# An antibody Fv against a bacterial nucleotidyl transferase domain protein

Let's begin with the surface the antibody covered: a mostly helical patch, with exposed hydrophobic and aromatic side chains in the middle and charged ones around the rim. It belonged to our target, a bacterial polymerase nucleotidyl transferase domain-containing protein.

The target sequence: MPAINEIMAKRDQILSTAAQYKFFNVRLFGSVLREEEKTESDIDFLVECGEDCSLFDLISLKYDLEEILGRKIDVVTPDSVHWTLKDKILQEARPI

The starting antibody: VH: QVQLQESGPGLVKPSQTLSLTCSFSGFSMARIAYIIGWIRQPSGKGLEWLAYIDRHDGILYNPSLKSRLTISKDTSKNQVSLKITSVTAADTAVYFCARLDIENRMYWGQGTLVTVSS VL: DIQMTQSTSSLSASVGDRVTITCRASQRINNLLAWYQQKPGKAVKLLIYYASRLQSGVPSRFSGSGSGTDYTLTISSLQQEDFATYFCQQSLSPQLTFGQGTKLEIK

Here is the predicted structure of the unmutated complex.
Amino acid sequence: MPAINEIMAKRDQILSTAAQYKFFNVRLFGSVLREEEKTESDIDFLVECGEDCSLFDLISLKYDLEEILGRKIDVVTPDSVHWTLKDKILQEARPI
Amino acid sequence: QVQLQESGPGLVKPSQTLSLTCSFSGFSMARIAYIIGWIRQPSGKGLEWLAYIDRHDGILYNPSLKSRLTISKDTSKNQVSLKITSVTAADTAVYFCARLDIENRMYWGQGTLVTVSS
Amino acid sequence: DIQMTQSTSSLSASVGDRVTITCRASQRINNLLAWYQQKPGKAVKLLIYYASRLQSGVPSRFSGSGSGTDYTLTISSLQQEDFATYFCQQSLSPQLTFGQGTKLEIK
Repeated sequence: MPAINEIMAKRDQILSTAAQYKFFNVRLFGSVLREEEKTESDIDFLVECGEDCSLFDLISLKYDLEEILGRKIDVVTPDSVHWTLKDKILQEARPI
Repeated sequence: QVQLQESGPGLVKPSQTLSLTCSFSGFSMARIAYIIGWIRQPSGKGLEWLAYIDRHDGILYNPSLKSRLTISKDTSKNQVSLKITSVTAADTAVYFCARLDIENRMYWGQGTLVTVSS
Repeated sequence: DIQMTQSTSSLSASVGDRVTITCRASQRINNLLAWYQQKPGKAVKLLIYYASRLQSGVPSRFSGSGSGTDYTLTISSLQQEDFATYFCQQSLSPQLTFGQGTKLEIK
């Protein structure tokens, strides 16, 4: 089953977990979105947070999502991406 | 690769202010969610975190030392600095700069020994 | 604060031995635990993160295991360069805490 189908099947759980850490606007980008992923490929999420999110919240979210999906997860925020990639990621990213 | 280098005074007299600087480089800007901070190790004792600062100027201090600590960063120089006021012999330690990434991985400098002695 | 306890402060072993070092947290830490190697005069080196994940460039003789409150670092066949101090660190809490370290010495 393609990874994007599994992600969408677990959409409510993913969104609930992100909300627990006060993240919102959860989006998917990268190879999984383009259906170019390999078995070992990361699933890339773009998330937004308010004024008080911390690295520890991102770490916890990353690993909770890995438990949910059984795959390596990368989690980034718009402010954590290098400016040369930011426009590409923001244009590519799609809500789950 | 991520590289961290501490710079400090070596010797500080009691009651003075200890100032430390961490210079860093070599991280991937594409996926940078991190904190940079300070950890110390007194001779023959365990490690104790002191303070950290994130890229959005969020700061956390060790509550037991908070009144004596100031952490700051200079983004133009890729530096993070720590000041400890009113030092005593109990502040004698090796001081490490460290960076924690999104993978829960901590990268350390080599440490700099600071001795508080008259 | 979450207390991290390494019950053994010093351990003697020979090259080729299998070595196990333990770390206990005062509460469950959700595998948010890392293992480090410390040698005098050198930067502290990350070995294991998220309890069991091997850092790139670290020899496969190093492994981590455990969950909940009890975690273990294993060196399957000790090499000369492995004599060092090893400590664990939790990052479930922003108040980071470390084990006191286990010094591994040549027998």

Every structure and outcome here was predicted rather than measured, so real binding may differ.

Numbering runs sequentially along each chain, with no antibody scheme. Each candidate was built on the best design so far, the baseline, and compared with it.

## 1. Light-chain L96→E

Light-chain L96, in CDR-L3, rested against target F56. The predicted effect of L96→E on affinity was severely detrimental. The antibody could no longer be placed reliably on the target, probably because a charged carboxylate made a poor partner for an aromatic ring.

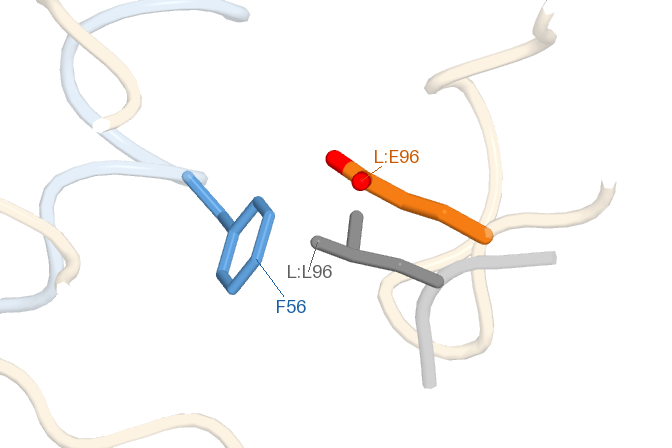
Light-chain L96→E beside target F56, with the old side chain gray, the new one orange and the target blue. Only one of the repeated predictions is pictured each time, with dashes for its possible hydrogen bonds; a bond that most other predictions lack is treated as absent in the text.

## 2. Light-chain L96→D

Now take the same leucine, next to target F56, and make it aspartate. What L96→D produced was far weaker predicted binding, with no trustworthy arrangement of the complex. Both acids failed, which suggested that the trouble was charge at a hydrophobic contact, whatever the side chain's length.

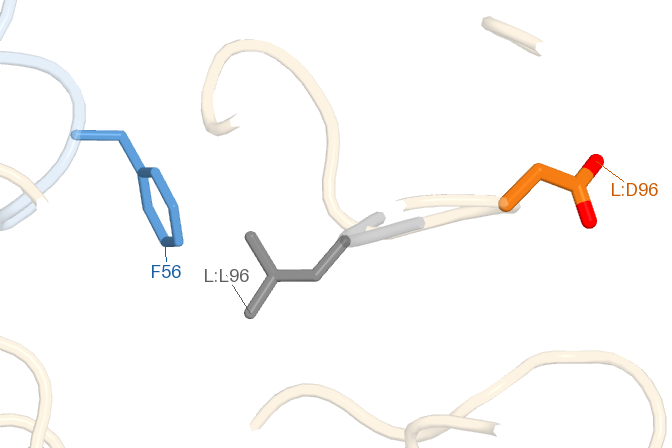
Light-chain L96→D, laid onto the baseline pose near target F56.

## 3. Heavy-chain H56→E/N104→Y and light-chain Y50→H

Heavy-chain H56 in CDR-H2 touched target D79, heavy-chain N104 in CDR-H3 touched target I59, and light-chain Y50 in CDR-L2 lay against target Y63. So, this candidate versus the baseline: it was predicted to bind far more weakly.

Its placement was too uncertain to read contacts from. An acid beside target D79, crowding at I59 or less cover for Y63 could each have contributed, but the mutations came together and the blame could not be divided.

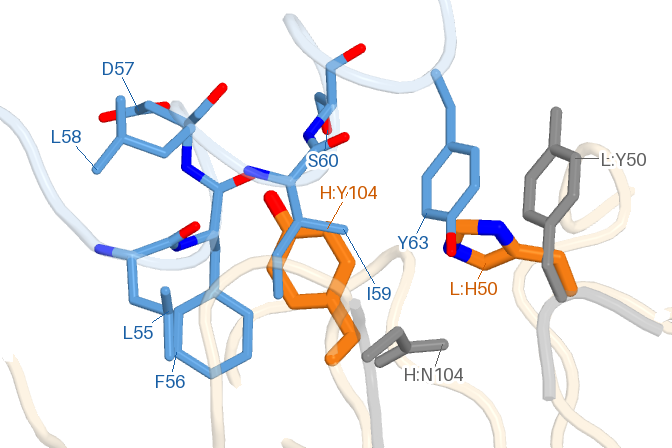
Heavy-chain N104→Y and light-chain Y50→H, laid onto the baseline pose by the target stretch containing F56, I59 and Y63.

## 4. Light-chain R53→W

Light-chain R53, in CDR-L2, formed a salt bridge with target E66 and leaned on Y63, although it also sat near the positive charge of target K62. In the prediction, R53→W strongly disfavored complex formation. No dependable complex emerged. The salt bridge may have been worth more than any relief from repulsion, or the indole may simply not have fitted.

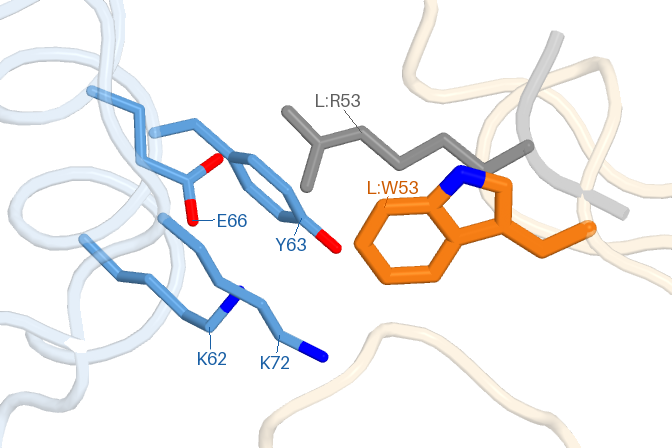
Light-chain R53→W among target K62, Y63, E66 and K72.

## 5. Heavy-chain D101→I

Heavy-chain D101, in CDR-H3, only grazed target L55 and I59. Here D101→I sharply lowered predicted binding and left the docking uncertain. Such faint contacts did not explain the loss; perhaps the aspartate helped hold the loop in shape.

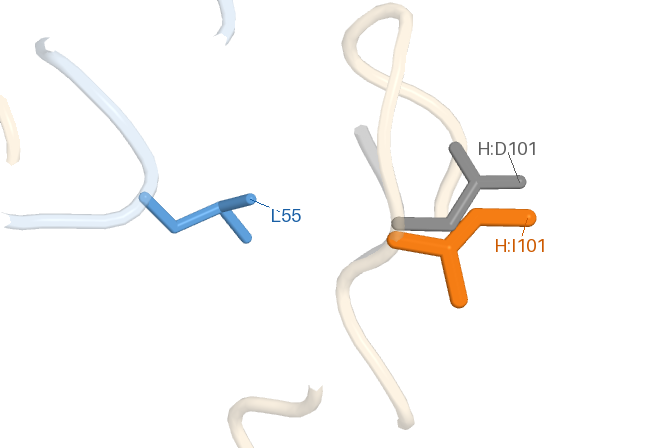
Heavy-chain D101→I, laid onto the baseline pose near target L55.

## 6. Heavy-chain A30→I

Over in CDR-H1, heavy-chain A30 brushed target V81 and H82. The antibody carrying A30→I outperformed the starting design in predicted binding and became the baseline. Yet the isoleucine made no consistent contact with the target, so the contacts offered no explanation. An indirect effect on the loop was one possibility.

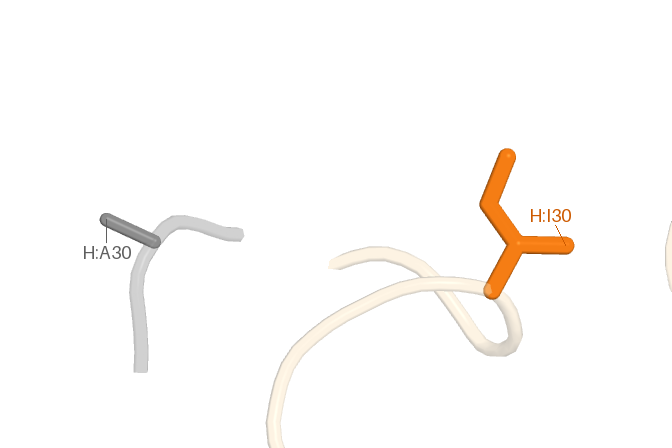
Heavy-chain A30→I, with the old binder laid onto the new pose and no target residue close enough to draw.

## 7. Light-chain S93→I

Light-chain S93, in CDR-L3, was just within reach of target F56. From S93→I, essentially no effect on affinity was expected, and the baseline stayed. Isoleucine also only skimmed the ring, so its extra hydrophobic surface presumably went unused.

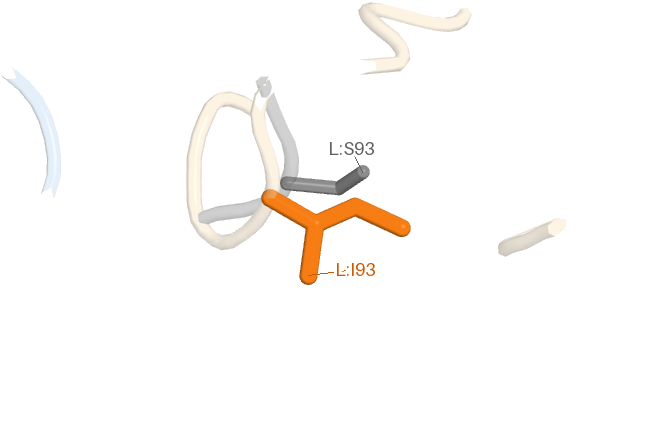
Light-chain S93→I, with no target residue near enough to draw.

## 8. Light-chain L32→F

Light-chain L32, in CDR-L1, sat against target Y63. What L32→F produced was a large drop in predicted binding, and the complex lost any well-defined geometry. You might have liked the idea of pairing two rings, but light-chain Y50 and R53 already bordered that tyrosine, and phenylalanine may have lacked room.

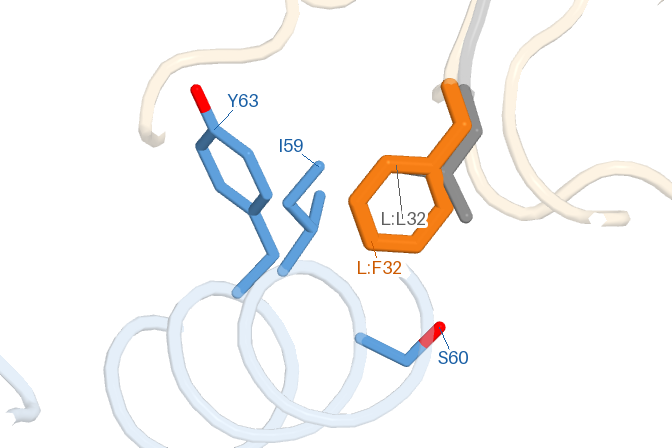
Light-chain L32→F, laid onto the baseline pose near target I59, S60 and Y63.

## 9. Heavy-chain R55→W

Heavy-chain R55, in CDR-H2, hydrogen-bonded to the backbone of target D79. So, R55→W versus the baseline: the candidate was predicted to bind far more tightly, and the mutation was carried forward.

Tryptophan kept that hydrogen bond while settling against target L55, L58 and S80. Nearby, heavy-chain M29 gained a backbone-to-backbone hydrogen bond with target H82, and heavy-chain I32 met target V81. The indole probably suited this spot because it could both donate a hydrogen bond and cover exposed leucines.

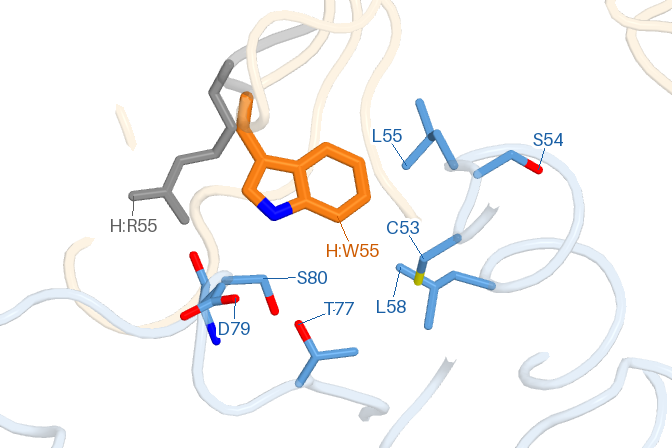
Heavy-chain R55→W among target residues including L55, L58, D79 and S80.

## 10. Heavy-chain G58→R

Heavy-chain G58, also in CDR-H2, had no lasting contact with the target. As modelled, G58→R left complex formation about the same, and it was not kept.

The arginine hydrogen-bonded to the backbone of target E51 and C53, and heavy-chain R31 gained a salt bridge with target D44. However, heavy-chain M29 lost its bond to target H82, and light-chain L32 came away from target Y63. Gains and losses may have cancelled.

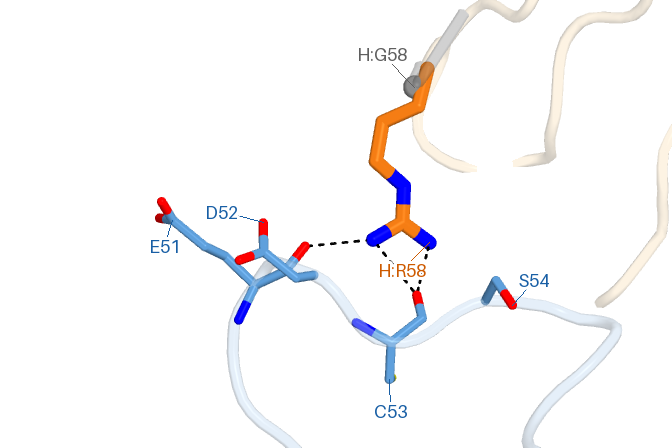
Heavy-chain G58→R beside target E51, D52, C53 and S54.

## 11. Heavy-chain E103→N

Heavy-chain E103, in CDR-H3, lay along target K62 and formed a salt bridge with it, while its backbone hydrogen-bonded to target Y63. Here E103→N lowered predicted binding.

Asparagine kept the packing and the backbone bond, but offered K62 a hydrogen bond in place of the salt bridge. Heavy-chain N104 also lost touch with target I59. Either the missing charge or that neighboring loss could have been responsible.

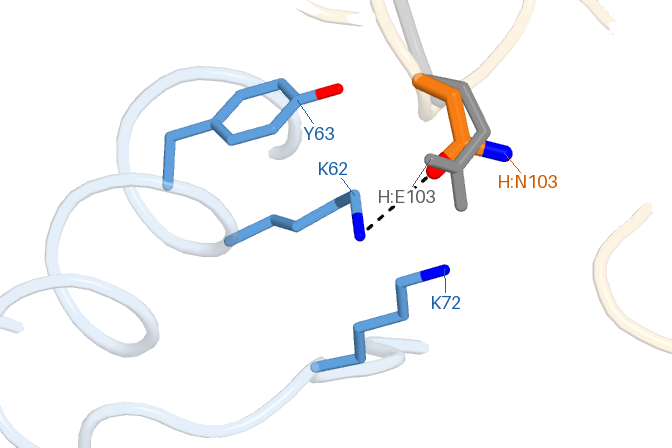
Heavy-chain E103→N with target K62, Y63 and K72.

## 12. Heavy-chain H56→L

In this baseline, heavy-chain H56 both touched target D79 and hydrogen-bonded to it. The antibody carrying H56→L roughly matched the baseline in predicted binding, and histidine stayed. Leucine made only glancing contact with target C53 and D79, so the histidine's bond apparently added little, perhaps because water could replace it.

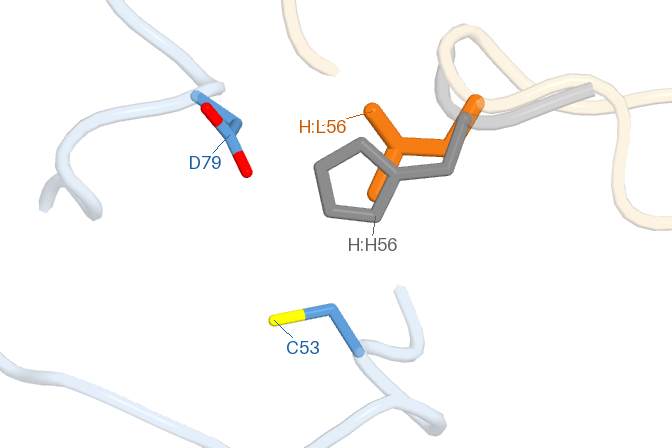
Heavy-chain H56→L near target C53 and D79.

## 13. Light-chain L96→Y

Back to light-chain L96 and its contact with target F56. No appreciable effect on affinity was expected from L96→Y, and leucine stayed. Tyrosine still pressed against F56, although a contact between heavy-chain R31 and target D74 disappeared. Recall the two acids: this position seemed to need an uncharged packing surface, with some latitude in size.

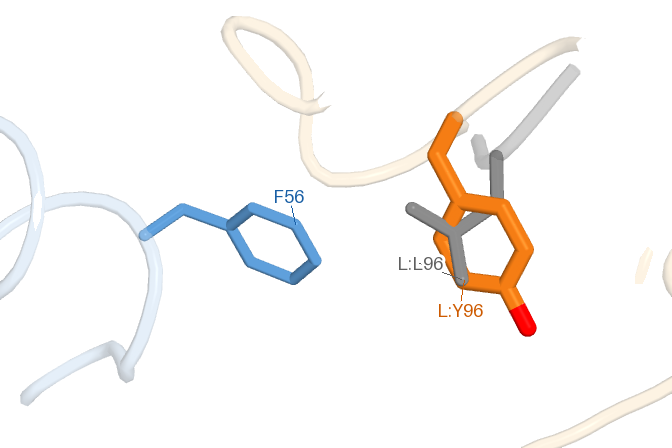
Light-chain L96→Y beside target F56.

## 14. Heavy-chain M29→E

Heavy-chain M29, in CDR-H1, shared a backbone-to-backbone hydrogen bond with target H82. What M29→E produced was essentially unaltered predicted binding, so the baseline stood. Glutamate lost the bond and merely brushed H82, which suggested that neither the bond nor the methionine was essential.

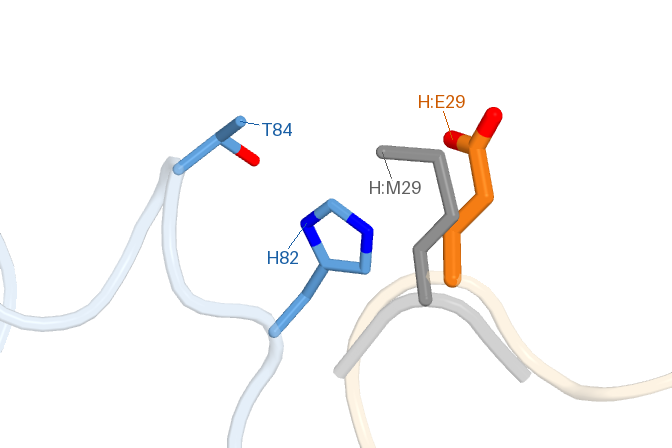
Heavy-chain M29→E near target H82 and T84.

## 15. Heavy-chain N104→Y

Heavy-chain N104, which touched target I59, now became tyrosine on its own. Against the baseline, this candidate was predicted to bind far more weakly.

Tyrosine still reached I59, but heavy-chain E103 no longer lay along target K62, and heavy-chain R31 lost contact with target D74. The large ring probably displaced its surroundings. It may also have hurt candidate 3, though that had a different baseline.

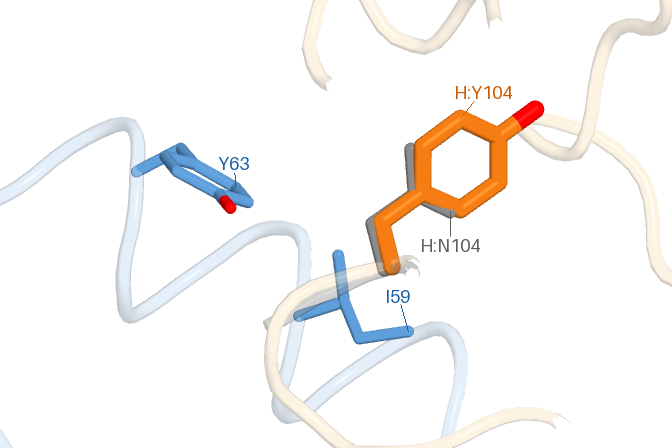
Heavy-chain N104→Y with target I59 and Y63.

## 16. Light-chain S93→I

This mutation returned, now with heavy-chain W55 present and light-chain S93 still at the fringe of target F56. In the prediction, S93→I left complex formation essentially unaffected and was not retained. Isoleucine again scarcely reached the ring, apparently sitting too far out to matter.

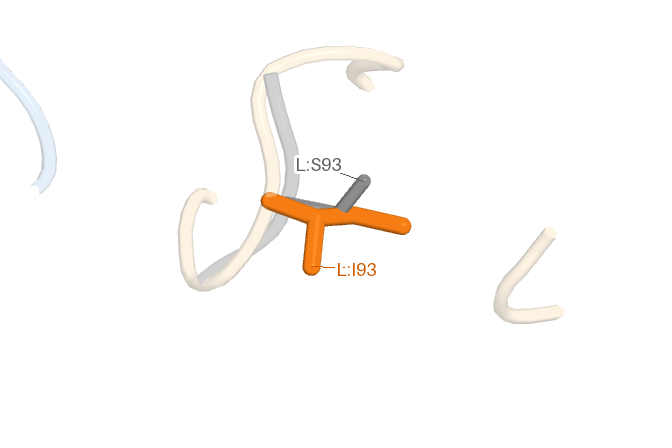
Light-chain S93→I, with no target residue within drawing distance.

## 17. Heavy-chain I35→H

Heavy-chain I35, in CDR-H1, nestled against target L55 and F56. Here I35→H lowered predicted binding. Histidine touched the same residues, but the backbone bond between heavy-chain M29 and target H82 was lost. A polar ring was probably a poorer match for this hydrophobic surface, even while it stayed in contact.

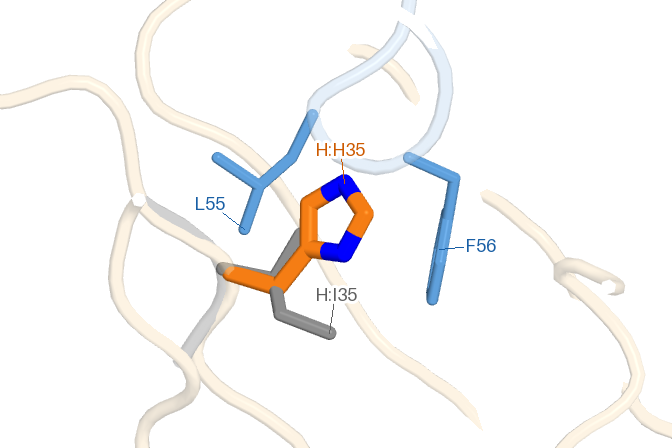
Heavy-chain I35→H against target L55 and F56.

## 18. Heavy-chain M29→E/G58→R/N104→A

On the heavy chain, M29 had its backbone bond to target H82, G58 made no regular contact, and N104 touched target I59. The antibody carrying M29→E/G58→R/N104→A outperformed the baseline in predicted binding, and all three mutations were kept.

Heavy-chain E29 only grazed target H82, heavy-chain R58 hydrogen-bonded to the backbone of target E51 and C53, and heavy-chain A104 still met target I59. Heavy-chain R31 lost its packing against target D74, though the two were salt-bridged in this design. Heavy-chain E103 lost its salt bridge to target K62, so that bridge alone may not have explained candidate 11.

Since M29→E and G58→R had each been neutral, it was tempting to credit the small alanine. But N104→A was never tried alone, and the gain belonged to the combination.

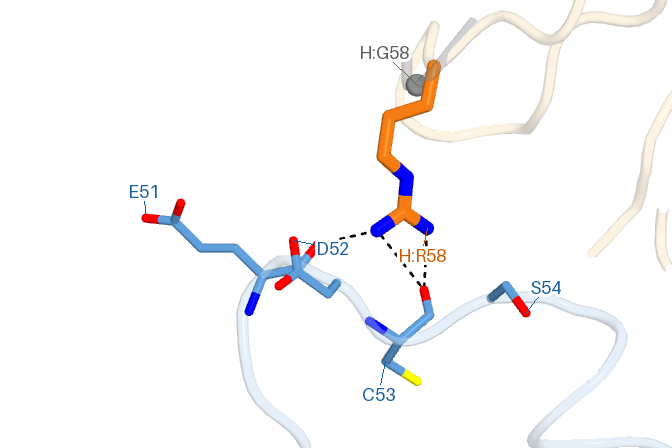
Heavy-chain G58→R alongside target E51, D52, C53 and S54.

## What this target wanted from a binder

Candidate 18 was the best overall, predicted to bind far better than the start. It carried heavy-chain M29→E/A30→I/R55→W/G58→R/N104→A and an unchanged light chain.

Its sequence: VH: QVQLQESGPGLVKPSQTLSLTCSFSGFSEIRIAYIIGWIRQPSGKGLEWLAYIDWHDRILYNPSLKSRLTISKDTSKNQVSLKITSVTAADTAVYFCARLDIEARMYWGQGTLVTVSS VL: DIQMTQSTSSLSASVGDRVTITCRASQRINNLLAWYQQKPGKAVKLLIYYASRLQSGVPSRFSGSGSGTDYTLTISSLQQEDFATYFCQQSLSPQLTFGQGTKLEIK

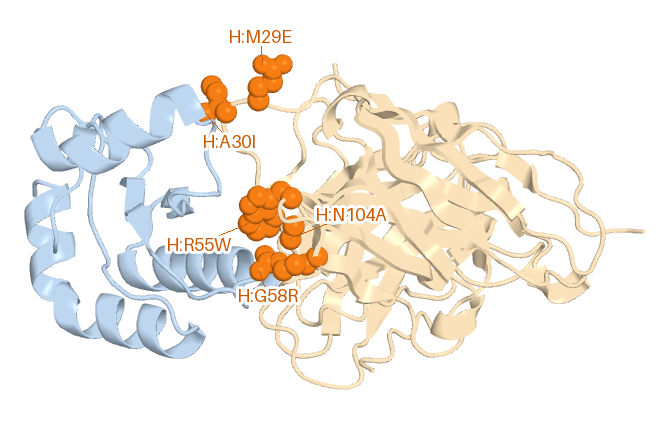
The whole final complex, with the target pale blue, the binder pale orange and the side chains that differ from the start as orange spheres.

So what should you take away? The predictions favored hydrophobic and aromatic cover over target L55, F56 and L58, supplied by heavy-chain I35, Y52, L100 and I102 and light-chain P94 and L96, where tyrosine also served. The clearest single gain came from heavy-chain W55, which extended that cover while hydrogen-bonding to the backbone of target D79.

Around target Y63, they favored keeping light-chain L32, Y50 and R53, with the tyrosine hydrogen-bonded to target E67 and the arginine paired with target E66. Next door, they preferred glutamate to asparagine at heavy-chain 103, and a compact side chain at heavy-chain 104. At the rim of the final complex, heavy-chain I30 and I32 made backbone bonds to target H82 and S80, while heavy-chain 29, 56 and 58 and light-chain 93 tolerated the mutations tried.

The predictions argued against acids at light-chain 96, histidine at heavy-chain 35, and bulky rings at light-chain 32, light-chain 53 or heavy-chain 104. They also argued against trading heavy-chain D101 for isoleucine, however little that aspartate touched the target.